# Editing a minibinder against Arp2/3 complex subunit 5

The target is actin-related protein 2/3 complex subunit 5 from Hydroidolina: MSKSSHSTNFRAVDIDELDEERYQDDANDVPTQIGPDENEIQNLLNVKKTAEALKLLLEQPPFNAGAPEKARVFQLMVRVLSQTKSTEIDSIVQQLSQTQVDTLLKYIYKGFNEPTDSLCGVLLNWHEKVFAATGLGGIMRVMTSRTSV

The starting design is a 92-residue minibinder: SEELKKELEPAHKKAKELLKRIEKLANKYSGNPEVKKVLKAFVNQFSIFSDAYKSGDYEKAMKALEKFFYIFIALLRAINKYIKKLKKKKNN

The predicted pose of the binder on its target:
């Protein structure tokens, strides 16, 4: 129970008033859609702006969204990752901030935990390049994180 | 030690789920001896990590978790190598 670190409210947004500072969870905000819509992403992919599509999805990670919106954003992420040429992955990862790489890694692990065999090779290639960029540190930050996509 | 416990709690849950999923995936490719060998090490290392975490030895648990992820990387590479080998045989 993280509330003991200060008078804050990790999960009890309507209580505790502890430490939630600027995170994305806002109890008065009930968003039905947080991330970009399908048309925005598809338009970027159609003109080969894959890095821009990826960054757009990473800009507002759906940490506080309900399961339907998380699933919607995840399916868009899967499309972007799947349509990225393997030769471009390293260059794209190098454009990302550490926060963006950590968020991307959360999506990769979500893909490993979801039932789809066709995604495996795509995720393996992305994970290899992310690991080359962040080493074990990125994995450990993601695995100890309390936010999820 | 309390800080390590807070970090390791979500890591234990996530690593357990990852173990289940990756073991299922790796078993599809365990006809390859390298995949089979590394999968066995992956499962065994999770047990080492989990036992240390449950016993409260969080420094040991953290080190075991790091080793777990190095073995995880090796397992993913072995699977990917074998998948590519199978695709080449199919195209031949």
């Amino acid at each position: 129970m993280s509330k003991s670190s200060h008078s804050t409210n990790f999960r009890a947004v309507d209580i505790d008033e502890l430490d939630e500072e600027r995170y994305q969870d806002d109890a008065n905000d009930v968003p039905t859609q947080i991330g970009p819509d399908e048309n925005e992403i598809q338009n970027l992919l159609n003109v080969k702006k894959t890095a821009e599509a990826l960054k757009l999805l990473l800009e507002q990670p759906p940490f506080n969204a309900g399961a339907p919106e998380k699933a919607r954003v995840f399916q868009l992420m899967v499309r972007v990752l799947s349509q990225t040429k393997s030769t471009e992955i390293d260059s794209i990862v190098q454009q990302l901030s550490q926060t963006q790489v950590d968020t991307l890694l959360k999506y990769i692990y979500k893909g490993f935990n979801e039932p789809t065999d066709s995604l495996c090779g795509v995720l393996l290639n992305w994970h290899e390049k992310v690991f080359a960029a962040t080493g074990l540190g990125g994995i450990m930050r993601v695995m100890t994180s309390r936010t999820s996509v | 030690s309390e800080e390590l416990k807070k970090e390791l709690e979500p890591a234990h849950k996530k690593a357990k789920e990852l173990l289940k999923r990756i073991e299922k995936l790796a078993n599809k490719y365990s006809g390859n001896p390298e995949v089979k060998k590394v999968l066995k090490a992956f499962v065994n290392q999770f047990s080492i990590f989990s036992d240390a975490y449950k016993s409260g030895d969080y420094e040991k648990a953290m080190k075991a978790l790091e080793k777990f992820f190095y073995i995880f990387i090796a397992l993913l590479r072995a699977i990917n190598k074998y998948i590519k080998k199978l695709k080449k045989k199919k195209n031949n």

The site is a largely helical surface of the target, combining nonpolar residues such as F112, L124, F131, L136, I139, M140 and M143 with polar ones such as H127 and E128 and a loop from P115 to D117. The binder meets it with helices 1 and 3. Every residue numbered above 100 belongs to the target, and all others to the binder.

All structures and binding outcomes here are computed predictions, and none has been measured in an assay. Each trial edits the template, meaning the best design so far.

## Trial 1: K14I

K14, on binder helix 1, rests against target M143 and hydrogen-bonds to the backbone of V142 and S145. Does K14I do anything to predicted binding?

Result: Not really, it is about neutral, and the template stays. I14 keeps the M143 contact but cannot form the hydrogen bonds, and binder K6 and P10 let go of target R146. These interactions appear dispensable, or perhaps a new contact between binder L25 and target P115 offsets them.

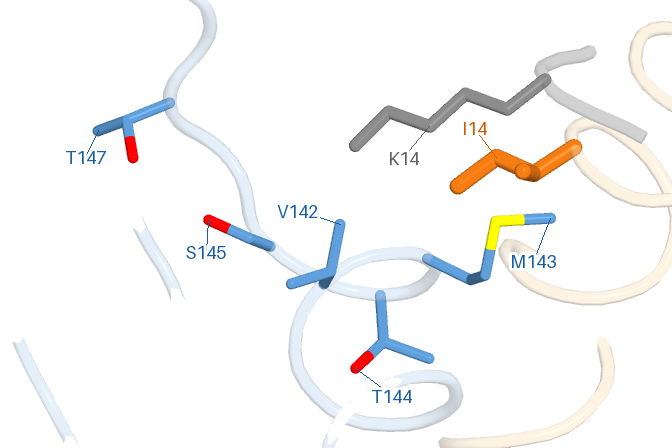
K14I beside target V142, M143, T144, S145 and T147, with the old side chain gray, the new one orange and target residues blue. Only one of the repeated predictions is pictured each time, with dashes for its possible hydrogen bonds; the text follows the consensus of the predictions, so the two can differ.

## Trial 2: L76P

L76, on helix 3, lies against target F112, L124 and H127. Where does L76P belong: stronger predicted binder, weaker, or no change?

Result: Much weaker, and the edit is dropped. The variant cannot be placed reliably on the target. Proline removes the leucine's bulk and lacks the backbone NH a helix needs, so it probably damages both the contact and the helix.

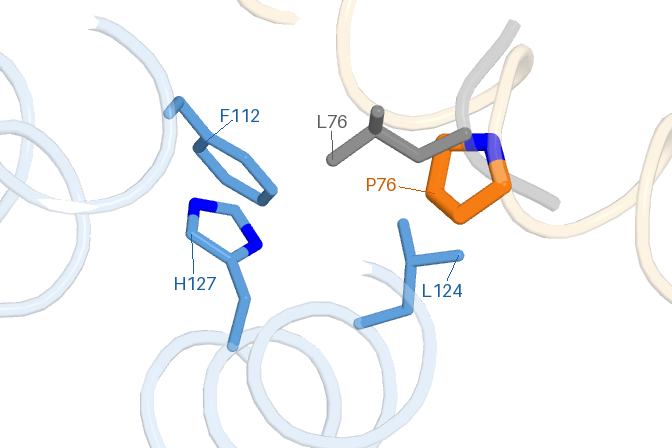
L76P laid onto the earlier design's pose, with target F112, L124 and H127.

## Trial 3: E66S and R77Y

On helix 3, E66 lies along target L136 and M140, while R77 only grazes F131. Are E66S and R77Y together a help, a hindrance or neither for modelled binding?

Result: A hindrance, so neither is kept. S66 just brushes L136, and Y77 finds no lasting partner. Binder R21 also loses its hydrogen bond to the backbone of target F112. Shortening residue 66 may cost useful packing, but this pair cannot separate the two effects.

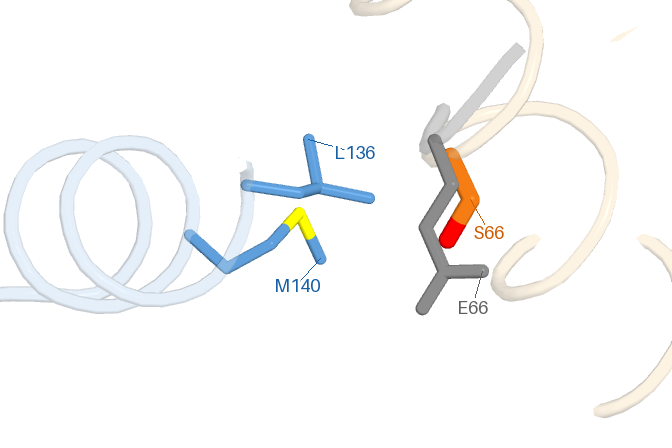
E66S with target L136 and M140.

## Trial 4: E66I

This edit changes E66 alone, next to the nonpolar target residues L136 and M140. What verdict does E66I earn?

Result: Unfavourable; predicted binding goes down and E66 stays. I66 makes no consistent contact with the target, and the R21 hydrogen bond to F112 disappears again. Hydrophobicity alone is evidently insufficient: branched isoleucine may be unable to reach where glutamate's flexible stem does.

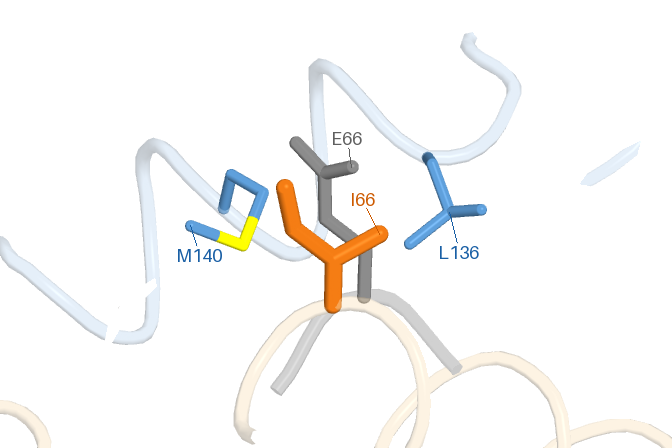
E66I with target L136 and M140.

## Trial 5: E66A

Alanine, a good helix former, now replaces the glutamate that touches target L136 and M140. Should we expect E66A to boost binding?

Result: No, a decline is predicted, and the template is unchanged. A66 scarcely reaches either residue, and binder R21 loses its hold on target F112. Serine, isoleucine and alanine all give up packing here, suggesting that reach matters in this pose.

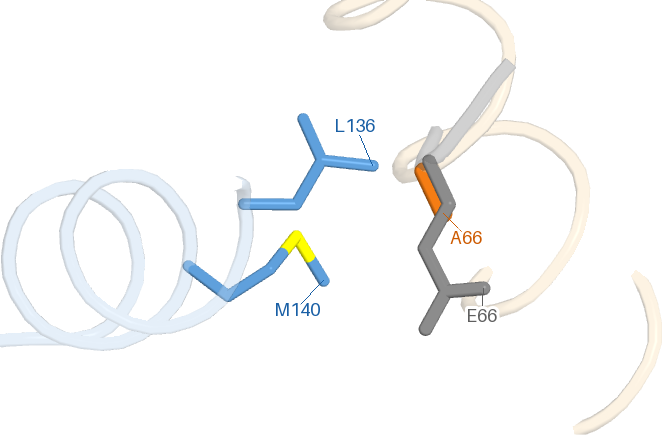
E66A with target L136 and M140.

## Trial 6: L25V

L25, on helix 1, touches target C120. Does L25V move predicted binding at all?

Result: Not appreciably, so L25 stays. V25 sits against target P115 instead, apparently exchanging one small nonpolar contact for another of similar worth.

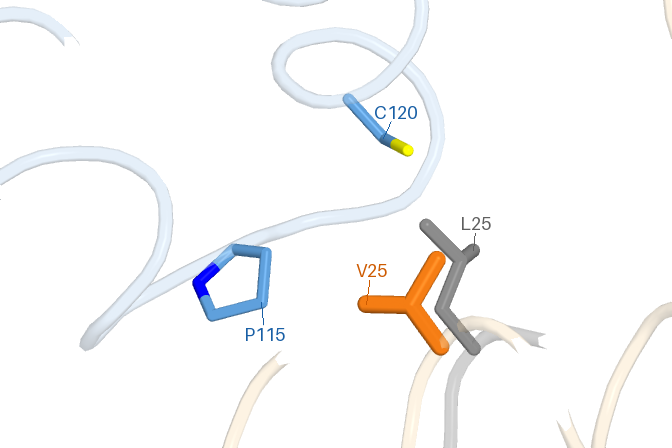
L25V with target P115 and C120.

## Trial 7: I73N

I73, on helix 3, nestles against target F131 and I139. Does I73N give a stronger predicted binder, a weaker one, or no change?

Result: A stronger one, which becomes the template. N73 keeps F131 and loses I139, while binder R21 moves its hydrogen bond from the backbone of target F112 to that of N113. These contacts do not readily explain the gain, though an amide may suit a position close to the target's polar H127.

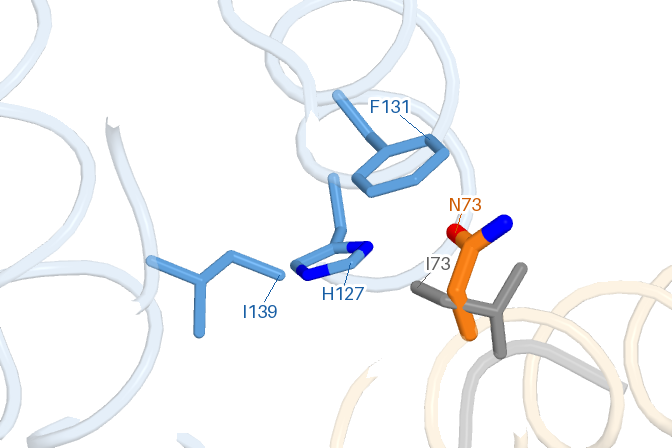
I73N with target H127, F131 and I139.

## Trial 8: L18I and I22V

On helix 1, L18 lightly touches target Y109, F112, N113 and M143, and I22 presses on F112. Do L18I and I22V help modelled binding, hinder it, or neither?

Result: They hinder it greatly and are discarded. I18 only skims Y109 and M143, and V22 has no stable target contact. The binder shifts, losing the salt bridge from its E9 to target R146 while making new contacts elsewhere. Poorer coverage of F112 is a plausible cause, though neither edit is tested alone.

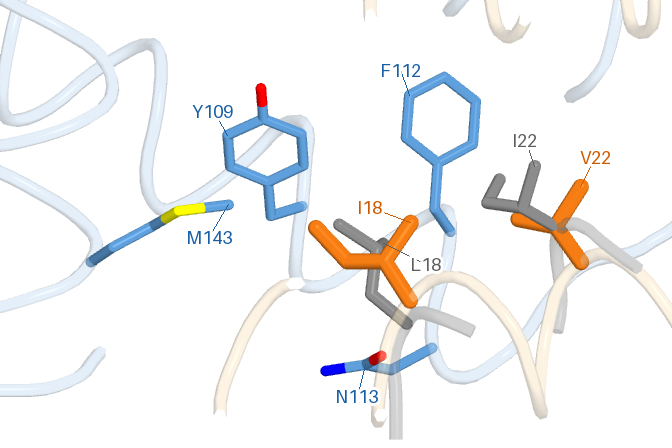
L18I and I22V with target Y109, F112, N113 and M143.

## Trial 9: P10Q

P10, within helix 1, sits against target T144 and R146. What is the verdict on P10Q?

Result: Favourable; predicted binding goes up, and Q10 joins N73 in the template. Q10 itself hardly touches target M143 and T144, but the binder settles into a new pose. Its K6 and E9 release R146, and A11 trades a backbone hydrogen bond with M143 for packing on M140. Binder L25 reaches P115, and Y29 hydrogen-bonds to D117.

Removing proline may let helix 1 take a more regular shape. The rearrangement is no guarantee of a gain, however, since several of the same changes accompany trial 8.

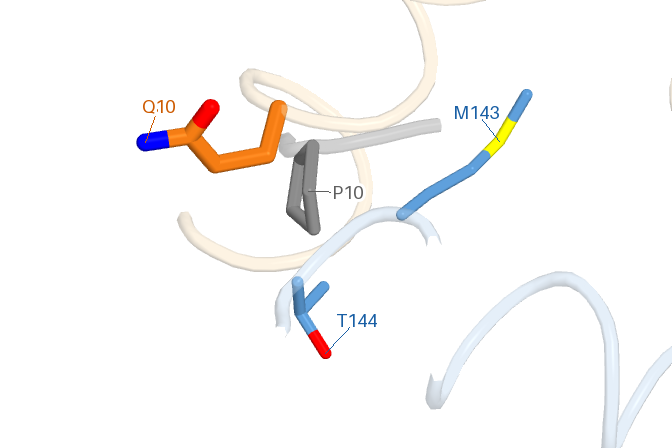
P10Q with target M143 and T144, the old binder laid onto the new pose.

## Trial 10: F72P

In the current pose, F72 on helix 3 lies against target F112 and H127. Is F72P likely to boost binding?

Result: No, expect a steep decline; F72 stays. No trustworthy bound arrangement emerges. As at position 76, proline probably disrupts the helix while removing a large contacting side chain.

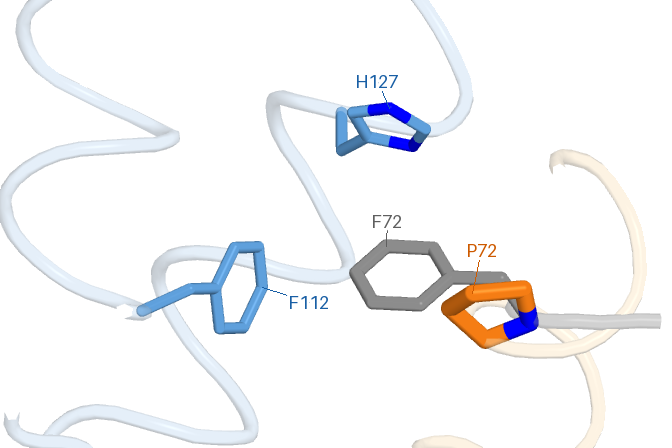
F72P laid onto the earlier design's pose, with target F112 and H127.

## Trial 11: Y70I

Y70, on helix 3, now leans on target F131. Does Y70I make any difference to computed binding?

Result: Very little, and the template keeps Y70. I70 also meets F131, so a nonpolar side chain seems sufficient, without tyrosine's ring or hydroxyl.

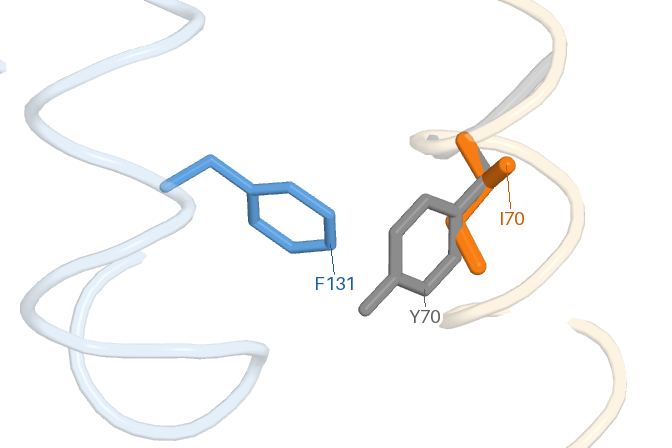
Y70I with target F131.

## Trial 12: N73I

N73 now touches target L124 and E128 and hydrogen-bonds to H127. N73I restores the starting residue, this time with Q10 present. Is the predicted binder stronger, weaker or unchanged?

Result: Much weaker, so N73 stays. I73 returns to target F131 and I139 and the pose shifts, pulling binder A11 off M140, and M62 and L65 off L136. Isoleucine cannot hydrogen-bond to H127, which suggests that the amide helps hold the whole binder in its newer position.

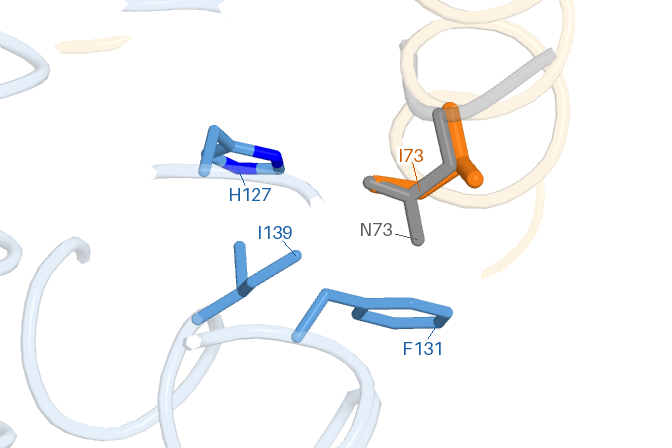
N73I with target H127, F131 and I139, the old binder laid onto the new pose.

## Trial 13: L25T

L25 on helix 1 now contacts both target P115 and C120. Is L25T a help, a hindrance or neither for predicted binding?

Result: A major hindrance, and it is dropped. T25 only grazes P115, and binder N73 loses contact with target L124. Similarly sized valine is tolerated in trial 6, so threonine's hydroxyl may be unwelcome here. That trial uses an earlier pose, though, so size could matter too.

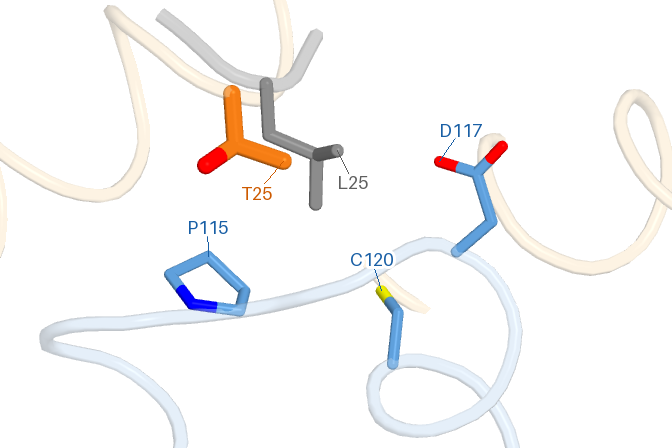
L25T with target P115, D117 and C120.

## Trial 14: F72Q

Glutamine, which fits helices well, replaces the F72 ring that meets target F112 and H127. How should F72Q be judged?

Result: Strongly unfavourable; modelled binding falls and F72 remains. Q72 makes only glancing contact with target Y109, F112 and H127. Binder N73 also comes away from L124, and I83 from D117. Since both glutamine and proline fare badly, the broad nonpolar ring itself seems important.

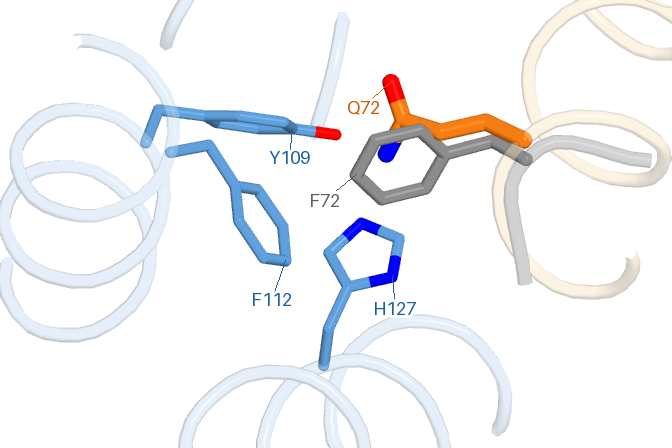
F72Q with target Y109, F112 and H127.

## Trial 15: A15V and L65Y

A15 on helix 1 just brushes target M143, and L65 on helix 3 rests on L136. Should we expect a boost from A15V with L65Y?

Result: No, a large decline is predicted, and neither is kept. V15 has no settled target contact, while Y65 lies on M140 and T144. The binder moves, with its A11 leaving M140 and its M62 leaving L136. Added bulk may force it out of position, but either edit could be responsible.

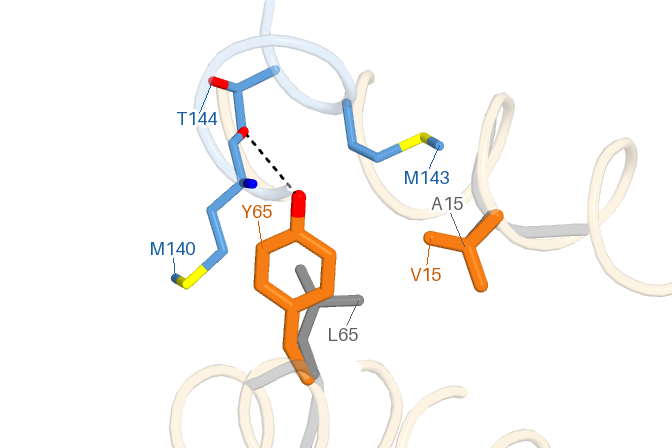
L65Y and A15V with target M140, M143 and T144, the old binder laid onto the new pose.

## Trial 16: L25F and N80D

L25 on helix 1 touches target P115 and C120, while N80 on helix 3 is only faintly in contact with G121. Do L25F and N80D together alter predicted binding?

Result: Yes, they strengthen it, and both enter the template. F25 keeps P115 and C120 and adds T116, while D80 sits more closely against G121. A ring plausibly covers the target's loop better than leucine does, but the credit belongs to the pair.

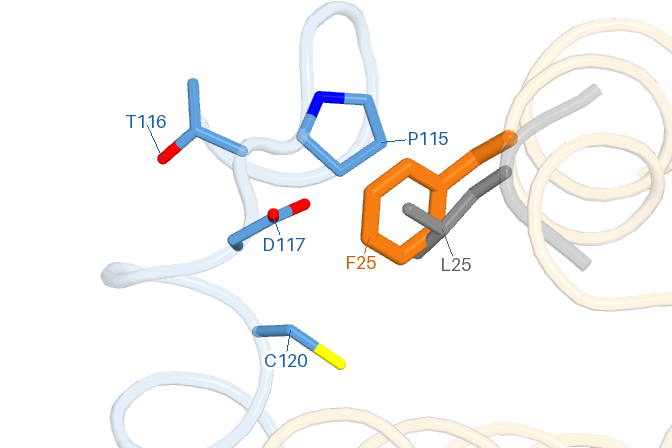
L25F with target P115, T116, D117 and C120.

## Trial 17: Q10L

In this template, Q10 on helix 1 rests on target T144. Which bin fits Q10L: stronger predicted binder, weaker, or no change?

Result: Essentially no change, so Q10 stays. L10 touches T144 as well. This supports the inference that the gain in trial 9 comes from removing proline more than from adding an amide.

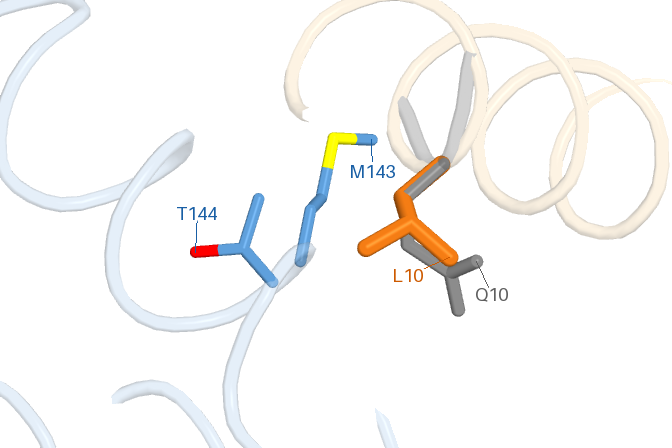
Q10L with target M143 and T144.

## Trial 18: E7R and N73Q

E7 on helix 1 touches target T144, and N73 on helix 3 contacts L124 and E128 and hydrogen-bonds to H127. Do E7R and N73Q help computed binding, hinder it, or neither?

Result: Neither, really, and the template stands. R7 still meets T144 despite the reversed charge. Q73 keeps the asparagine's contacts, including the hydrogen bond, and also lies against H127. Both swaps seem to preserve what matters, although opposing effects could cancel.

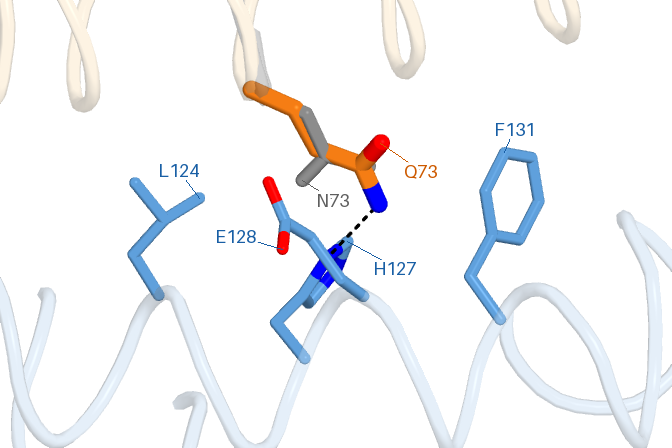
N73Q with target L124, H127, E128 and F131.

## The best design

The best design comes from trial 16 and carries P10Q, L25F, I73N and N80D: SEELKKELEQAHKKAKELLKRIEKFANKYSGNPEVKKVLKAFVNQFSIFSDAYKSGDYEKAMKALEKFFYIFNALLRAIDKYIKKLKKKKNN

Its predicted binding is far better than that of the starting design, and its interface is modelled with confidence.

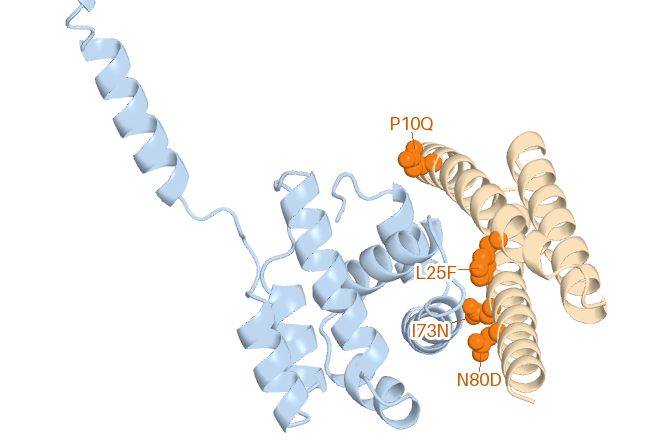
The whole final complex, with the target pale blue, the binder pale orange and side chains that differ from the start as orange spheres.

## What this target wants from a binder

The predictions favor a nonpolar centre around target F112, supplied by binder F72, L76 and I22. Binder F69, never edited, covers Y109, F131, I139 and M143 alongside it, while M62 and L65 meet L136. Position 70 accepts tyrosine or isoleucine against F131.

Next to that centre, they favor an amide at binder position 73 that hydrogen-bonds to target H127. The best model also has binder R77 hydrogen-bonding to N125 and forming a salt bridge with E128. At the target's loop, position 25 does best with a nonpolar side chain, with phenylalanine favored in combination with D80. Positions 7, 10 and 14 appear more forgiving, and the starting contacts with target R146 can be given up.

The predictions argue against proline at 10, 72 or 76, glutamine at 72, threonine at 25 and isoleucine at 73. They also disfavor shortening E66, at least in the starting pose, and the pairs L18I with I22V and A15V with L65Y.